# Mutating a nanobody against UPF0235 protein MSMEG_3845

Our target is UPF0235 protein MSMEG_3845 from Mycolicibacterium smegmatis.

Target sequence: MSETVVVRVKPGSRKGPLVETADDGTLTIYVQERAVDGKANAAVTKLLAAHLGVPPSRVELASGATARLKRFRIS

Starting nanobody, numbered sequentially along the chain: QVQLQESGGGLVQAGGSLRLSCAASGRTDSIKRMAWFRQTPGKEREFVAAISWSNGITLYADSVKGRLTISRGNAKNTVSLQMNVLKPDDTAVYYCAAGINNEFGSYDYWGQGTQVTVSS

Every structure and outcome you will meet is a model's prediction, and none is a laboratory measurement.

## L59K

We begin with the starting design as our reference. Its L59, in CDR2, rests against target L27, and we make it lysine. Computed binding goes down sharply. The model cannot place the nanobody with confidence, perhaps because a charge now sits where hydrophobic surfaces met.

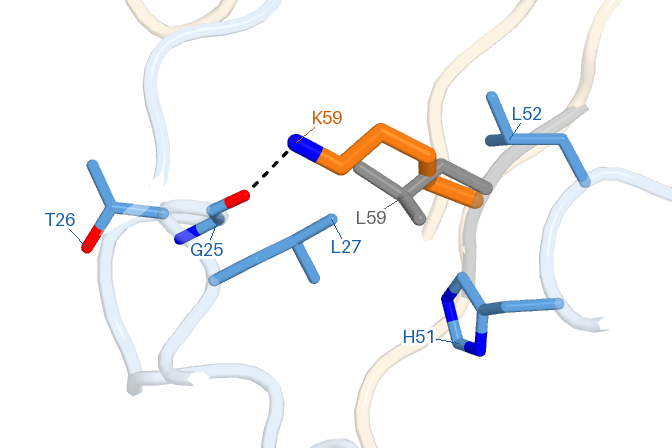
L59K near target L27, H51 and L52, with the old side chain gray, the new one orange and target residues blue. Dashes in these pictures mark polar contacts in a single prediction; the discussion ignores those that don't recur across predictions.

## S52N

Also in CDR2, S52 hydrogen-bonds to target E3. With asparagine here, the candidate ranks far worse. No reliable pose emerges. Asparagine can donate hydrogen bonds too, so I suspect its size and geometry are the trouble.

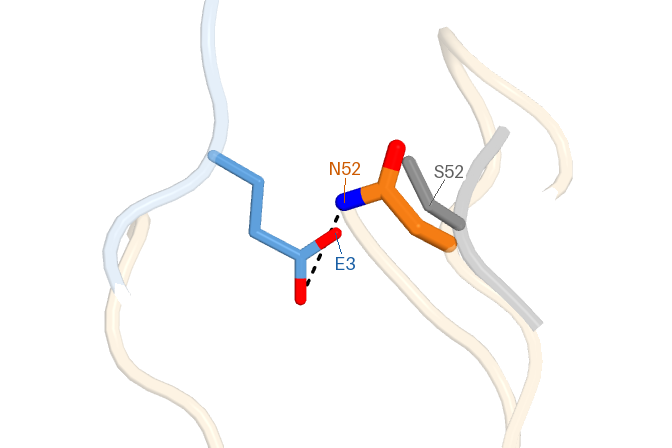
S52N beside target E3.

## I57Y

CDR2's I57 lies against target L52 and V54. Swap in tyrosine, and computed binding stays about level, so we keep the reference. The tyrosine retains L52, reaches target I74 and hydrogen-bonds to target E3. Meanwhile it gives up V54, and binder E103 leaves target V6. The gains and losses may simply cancel.

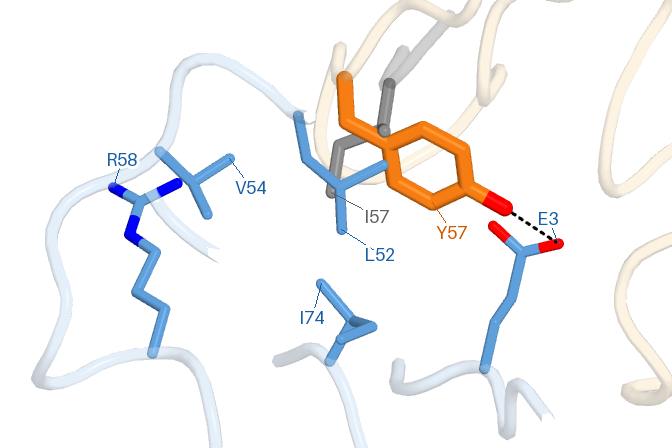
I57Y among target E3, L52, V54 and I74.

## S52R

What if binder S52, the hydrogen-bond partner of target E3, becomes arginine? The candidate is far less likely to bind, by the model. A salt bridge is conceivable, but no convincing pose appears. There may be too little room for so long a side chain.

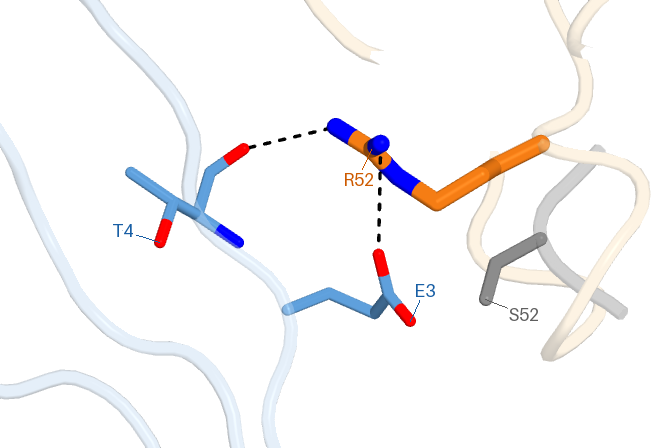
S52R near target E3 and T4.

## G105Q

Over in CDR3, G105 has no lasting contact with the target. We give it a glutamine side chain. Computed binding goes up sharply, and this becomes our reference.

Q105 hydrogen-bonds to the backbone of target V6, plausibly extending the grip that binder N102 and F104 have on the same strand at T4. Elsewhere, binder S54 gains a hydrogen bond to target E3, while binder E46 and L59 meet target D23 and T21, respectively.

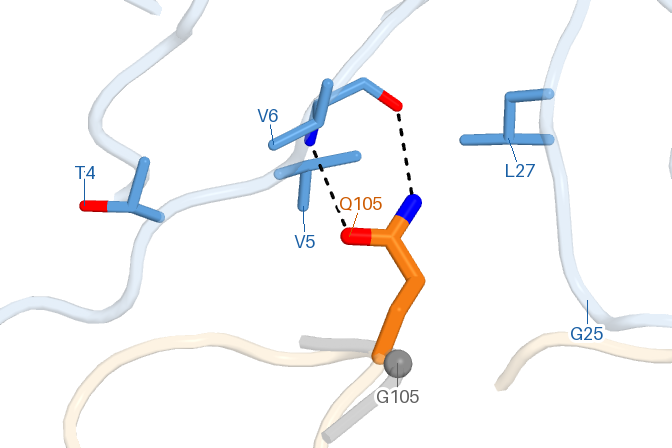
G105Q alongside target T4, V5 and V6.

## I57V

In this reference, binder I57 touches target L52, V54 and I74. Shortening it to valine is predicted to diminish binding. Of those partners, only L52 remains, and new hydrogen bonds from binder N55 to target R58 and I74 do not make up the difference. Since tyrosine was tolerated, this position may need reach more than one exact shape.

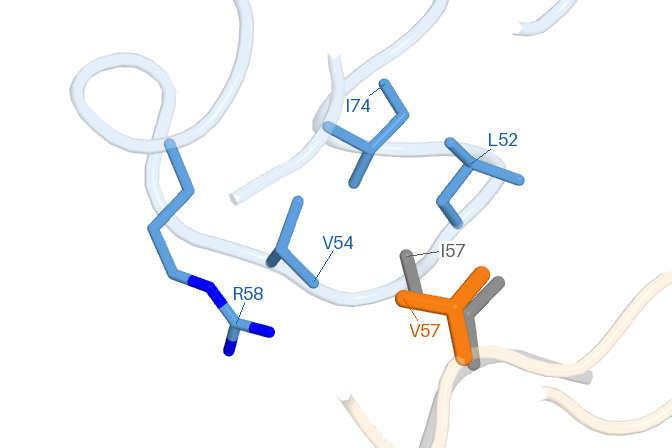
I57V with target L52, V54 and I74.

## S52T

Threonine would add just a methyl group to binder S52, which hydrogen-bonds to target E3. The candidate ranks far worse. T52 still touches E3, but the hydrogen bond is gone, as is the one from binder S54. Even a small branch apparently disturbs this polar cluster.

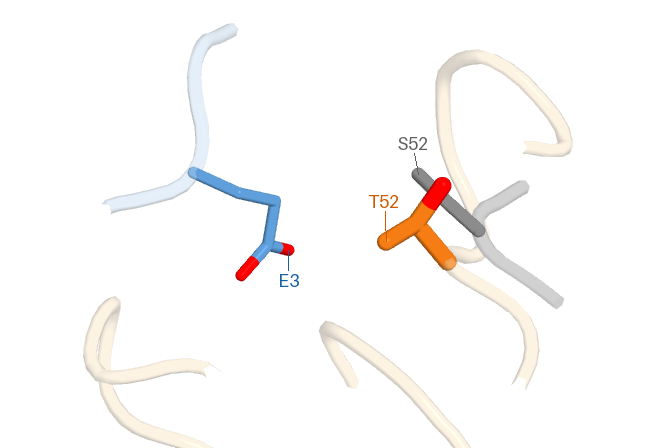
S52T next to target E3.

## N55I

N55, in CDR2, only brushes target E3, R58, I74 and S75. Changing it to isoleucine is predicted to boost binding greatly, and we carry it forward with G105Q.

I55 settles against target S2, E3 and I74, and its backbone hydrogen-bonds to target R58. A hydrophobic side chain probably fills this spot better than the amide did, even though binder I57 loses touch with target V54 and I74.

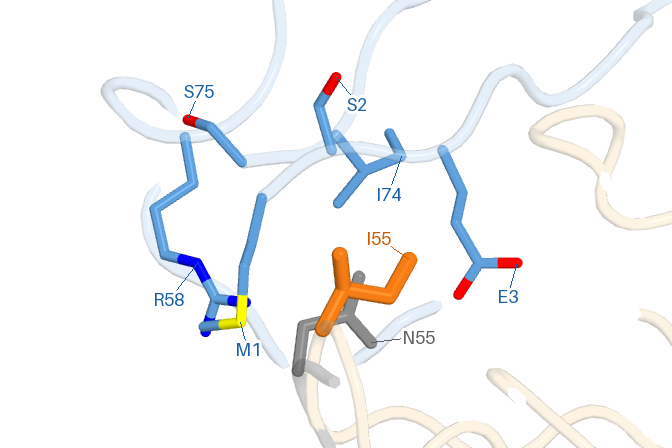
N55I surrounded by target S2, E3, R58, I74 and S75.

## S54E + L59A

Now we change two CDR2 residues: S54, which hydrogen-bonds to target E3, and L59, which leans on target T21 and L27. Computed binding goes down a long way.

E54 finds no stable partner, A59 just grazes target H51 and L52, and binder S52 loses its bond to E3. Charge repulsion and lost packing are both plausible, but we cannot separate them.

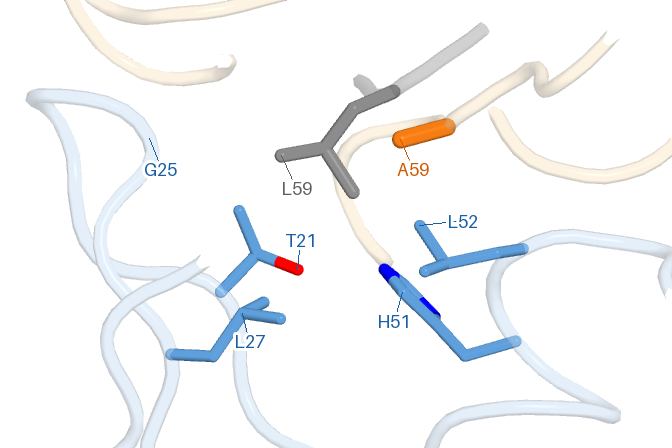
L59A with target T21, L27, H51 and L52.

## S52F + S54G

Binder S52 and S54 both hydrogen-bond to target E3, and here they become phenylalanine and glycine. By the model, this candidate is much less likely to bind. F52 merely lies against E3, G54 makes no persistent contact, and binder L59 comes away from target T21 and L27. Removing both hydroxyls probably costs the glutamate important partners, though neither mutation is isolated.

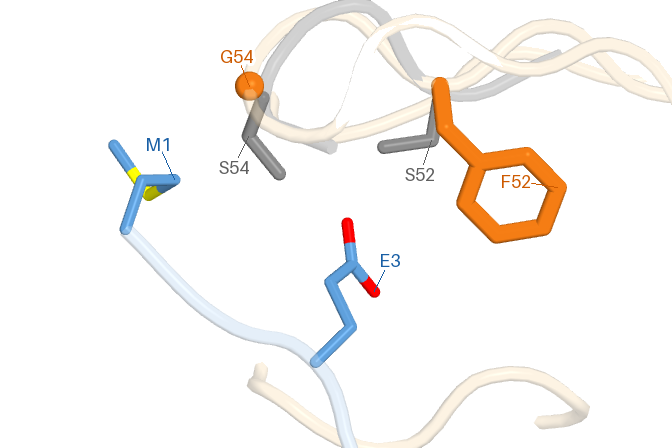
S52F + S54G near target M1 and E3.

## F104Q

In CDR3, F104 pairs its backbone with target T4 and packs against target V5. Glutamine here ranks far worse. Q104 has no dependable contact, and binder S52 also loses its bond to target E3. I read the ring as an anchor that helps hold the backbone in place.

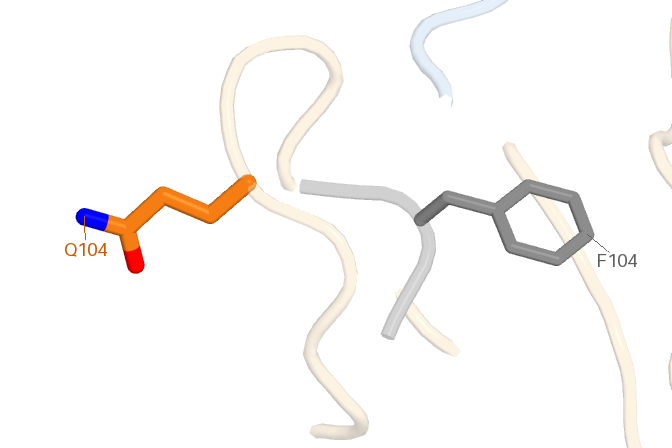
F104Q, with the old binder laid onto the new pose and no target residue close enough to draw.

## Q105M

Binder Q105 lies along target V5 and V6 and hydrogen-bonds to the V6 backbone. We try methionine, which is similar in length. The mutation is predicted to diminish binding severely, and the model settles on no trustworthy pose. Both glycine and methionine lack the side-chain amide, which suggests that glutamine's advantage is its hydrogen bonding.

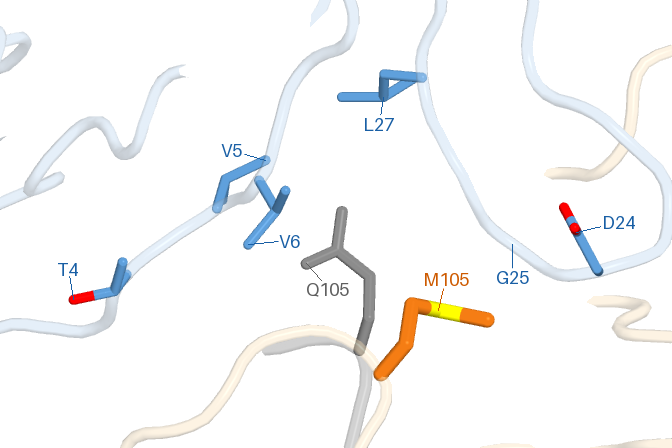
Q105M laid onto the reference's pose, near target T4, V5 and V6.

## N102D

N102, in CDR3, makes a backbone-to-backbone hydrogen bond with target T4. With aspartate, computed binding goes down steeply. The pose becomes uncertain. Aspartate has nearly the same shape as asparagine, so the likelier culprit is its negative charge near target E3.

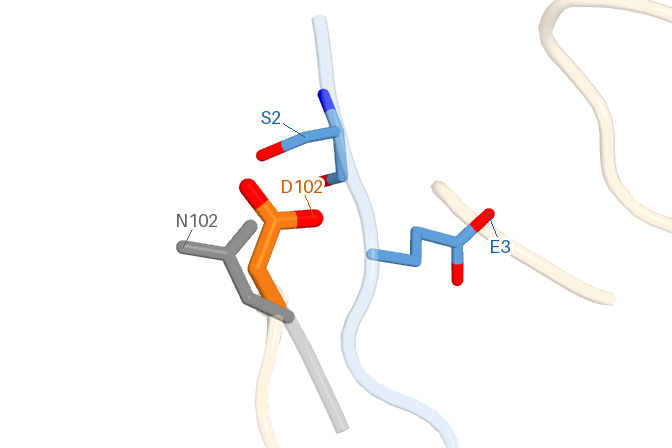
N102D laid onto the reference's pose, beside target S2 and E3.

## L59Y

Back to binder L59, against target T21 and L27, this time with tyrosine. The candidate ranks much worse. The nanobody shifts, Y59 lands on target V54, P55 and R58, and the binder's framework residues E46, F47 and D62 lose contacts around target E20 to D23. Taken with the lysine and alanine candidates, this suggests a site suited to a medium-sized hydrophobic residue.

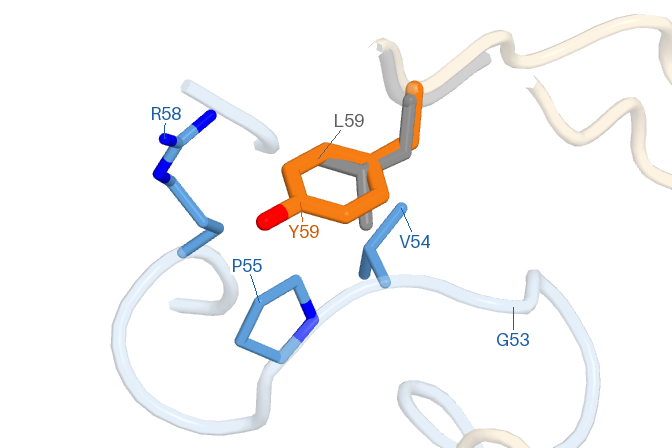
L59Y, with the old binder laid onto the new pose, near target V54, P55 and R58.

## I55L + N102K

Binder I55 contacts target S2, E3, I74 and R58, while binder N102 pairs with the backbone of target T4. Making them leucine and lysine leaves computed binding essentially unchanged, and the reference stands.

L55 trades S2 for target S75 and keeps its other partners, and K102 preserves the backbone bond. Both mutations look tolerable, although opposing effects could be hiding each other.

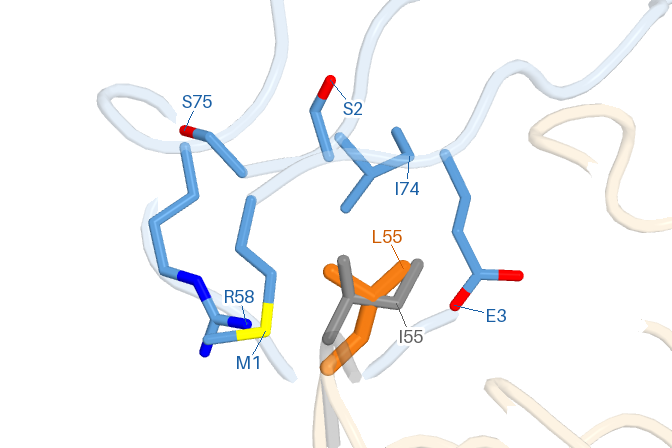
I55L among target E3, R58, I74 and S75.

## N102S + E103D

Here we shorten two CDR3 neighbors: N102, backbone-bonded to target T4, and E103, which only skims T4. This candidate is more likely to bind, by the model, and becomes the reference.

S102 keeps the backbone bond, and D103 remains marginal. The contacts do not explain the gain, and we cannot credit either mutation alone.

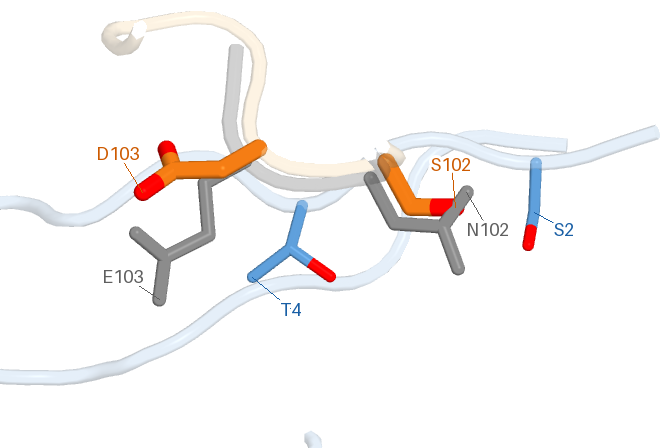
N102S + E103D beside target S2 and T4.

## I55D

Binder I55 now nestles against target S2, E3, I74 and S75, with its backbone bonded to target R58. Put aspartate there, and the candidate ranks far worse. The model offers no dependable pose. A carboxylate is probably unwelcome between hydrophobic I74 and acidic E3, even with R58 nearby.

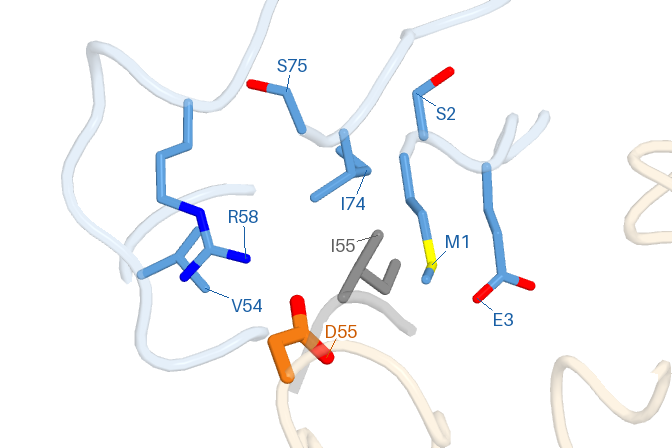
I55D laid onto the reference's pose, near target E3, R58 and I74.

## I55F

Suppose that same I55, packed on target S2, E3, I74 and S75, becomes phenylalanine. Computed binding goes down substantially. F55 keeps the backbone bond to target R58 and reaches target M1, but loses I74. Binder S54 also lets go of M1 and E3. The ring seems too bulky for a spot that accommodates isoleucine or leucine.

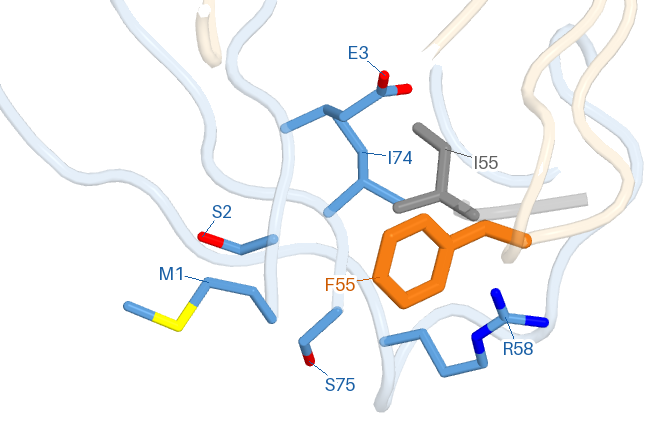
I55F with target M1, S2, E3, R58, I74 and S75.

## R33H + F104K

R33, in CDR1, forms a salt bridge with target E3, and binder F104 holds target T4 and V5. Replacing them with histidine and lysine is predicted to diminish binding heavily. H33 has no consistent contact, and K104 scarcely reaches target R71. Either loss could matter, though F104Q already showed position 104 to be sensitive by itself.

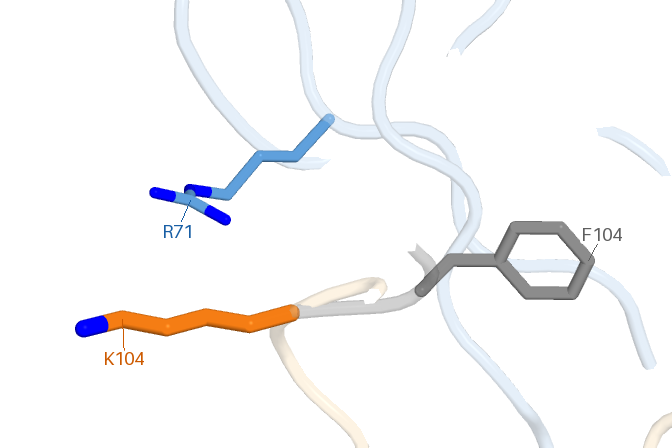
F104K, with the old binder laid onto the new pose, near target R71.

## What this target wants from a binder

Our best design carries N55I, N102S, E103D and G105Q. It ranks far better than the start, and its interface is predicted with confidence.

Final sequence: QVQLQESGGGLVQAGGSLRLSCAASGRTDSIKRMAWFRQTPGKEREFVAAISWSIGITLYADSVKGRLTISRGNAKNTVSLQMNVLKPDDTAVYYCAAGINSDFQSYDYWGQGTQVTVSS

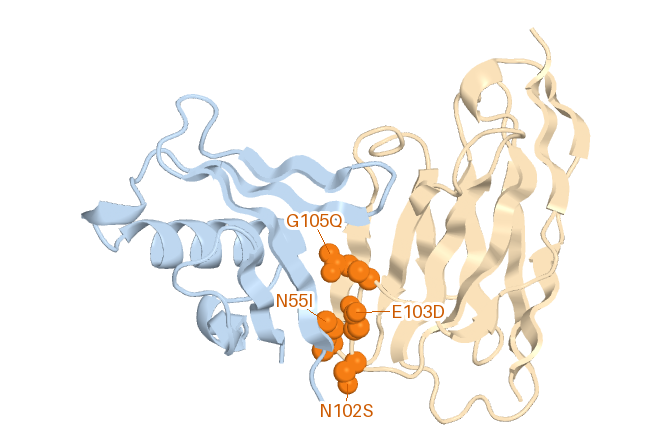
The final complex, with the target pale blue, the binder pale orange and side chains that differ from the start as orange spheres.

So what do the predictions favor? First, they favor surrounding target E3 with the binder's R33 salt bridge and the small hydroxyls of S52 and S54. Every replacement at 52 fares badly, even threonine. The evidence for 33 and 54 is softer, since they change only alongside other mutations.

Second, they favor a CDR3 that follows the target's T4 to V6 strand, with phenylalanine at 104 for packing and glutamine at 105 to bond to the target backbone. Position 102 binds through its own backbone and appears more flexible in what it accepts, with serine preferred in combination with D103.

Third, they favor well-sized hydrophobic residues in CDR2: isoleucine, or perhaps leucine, at 55 against target I74, something longer than valine at 57 by target L52, and leucine at 59 against target T21 and L27. The framework's F47, D62 and S63 complete the modelled interface along target E20 to G25, though no candidate mutates them.

They disfavor aspartate at binder positions 55 and 102, lysine at 59, aromatic rings at 55 and 59, and any change that strips away the ring at 104 or the amide at 105.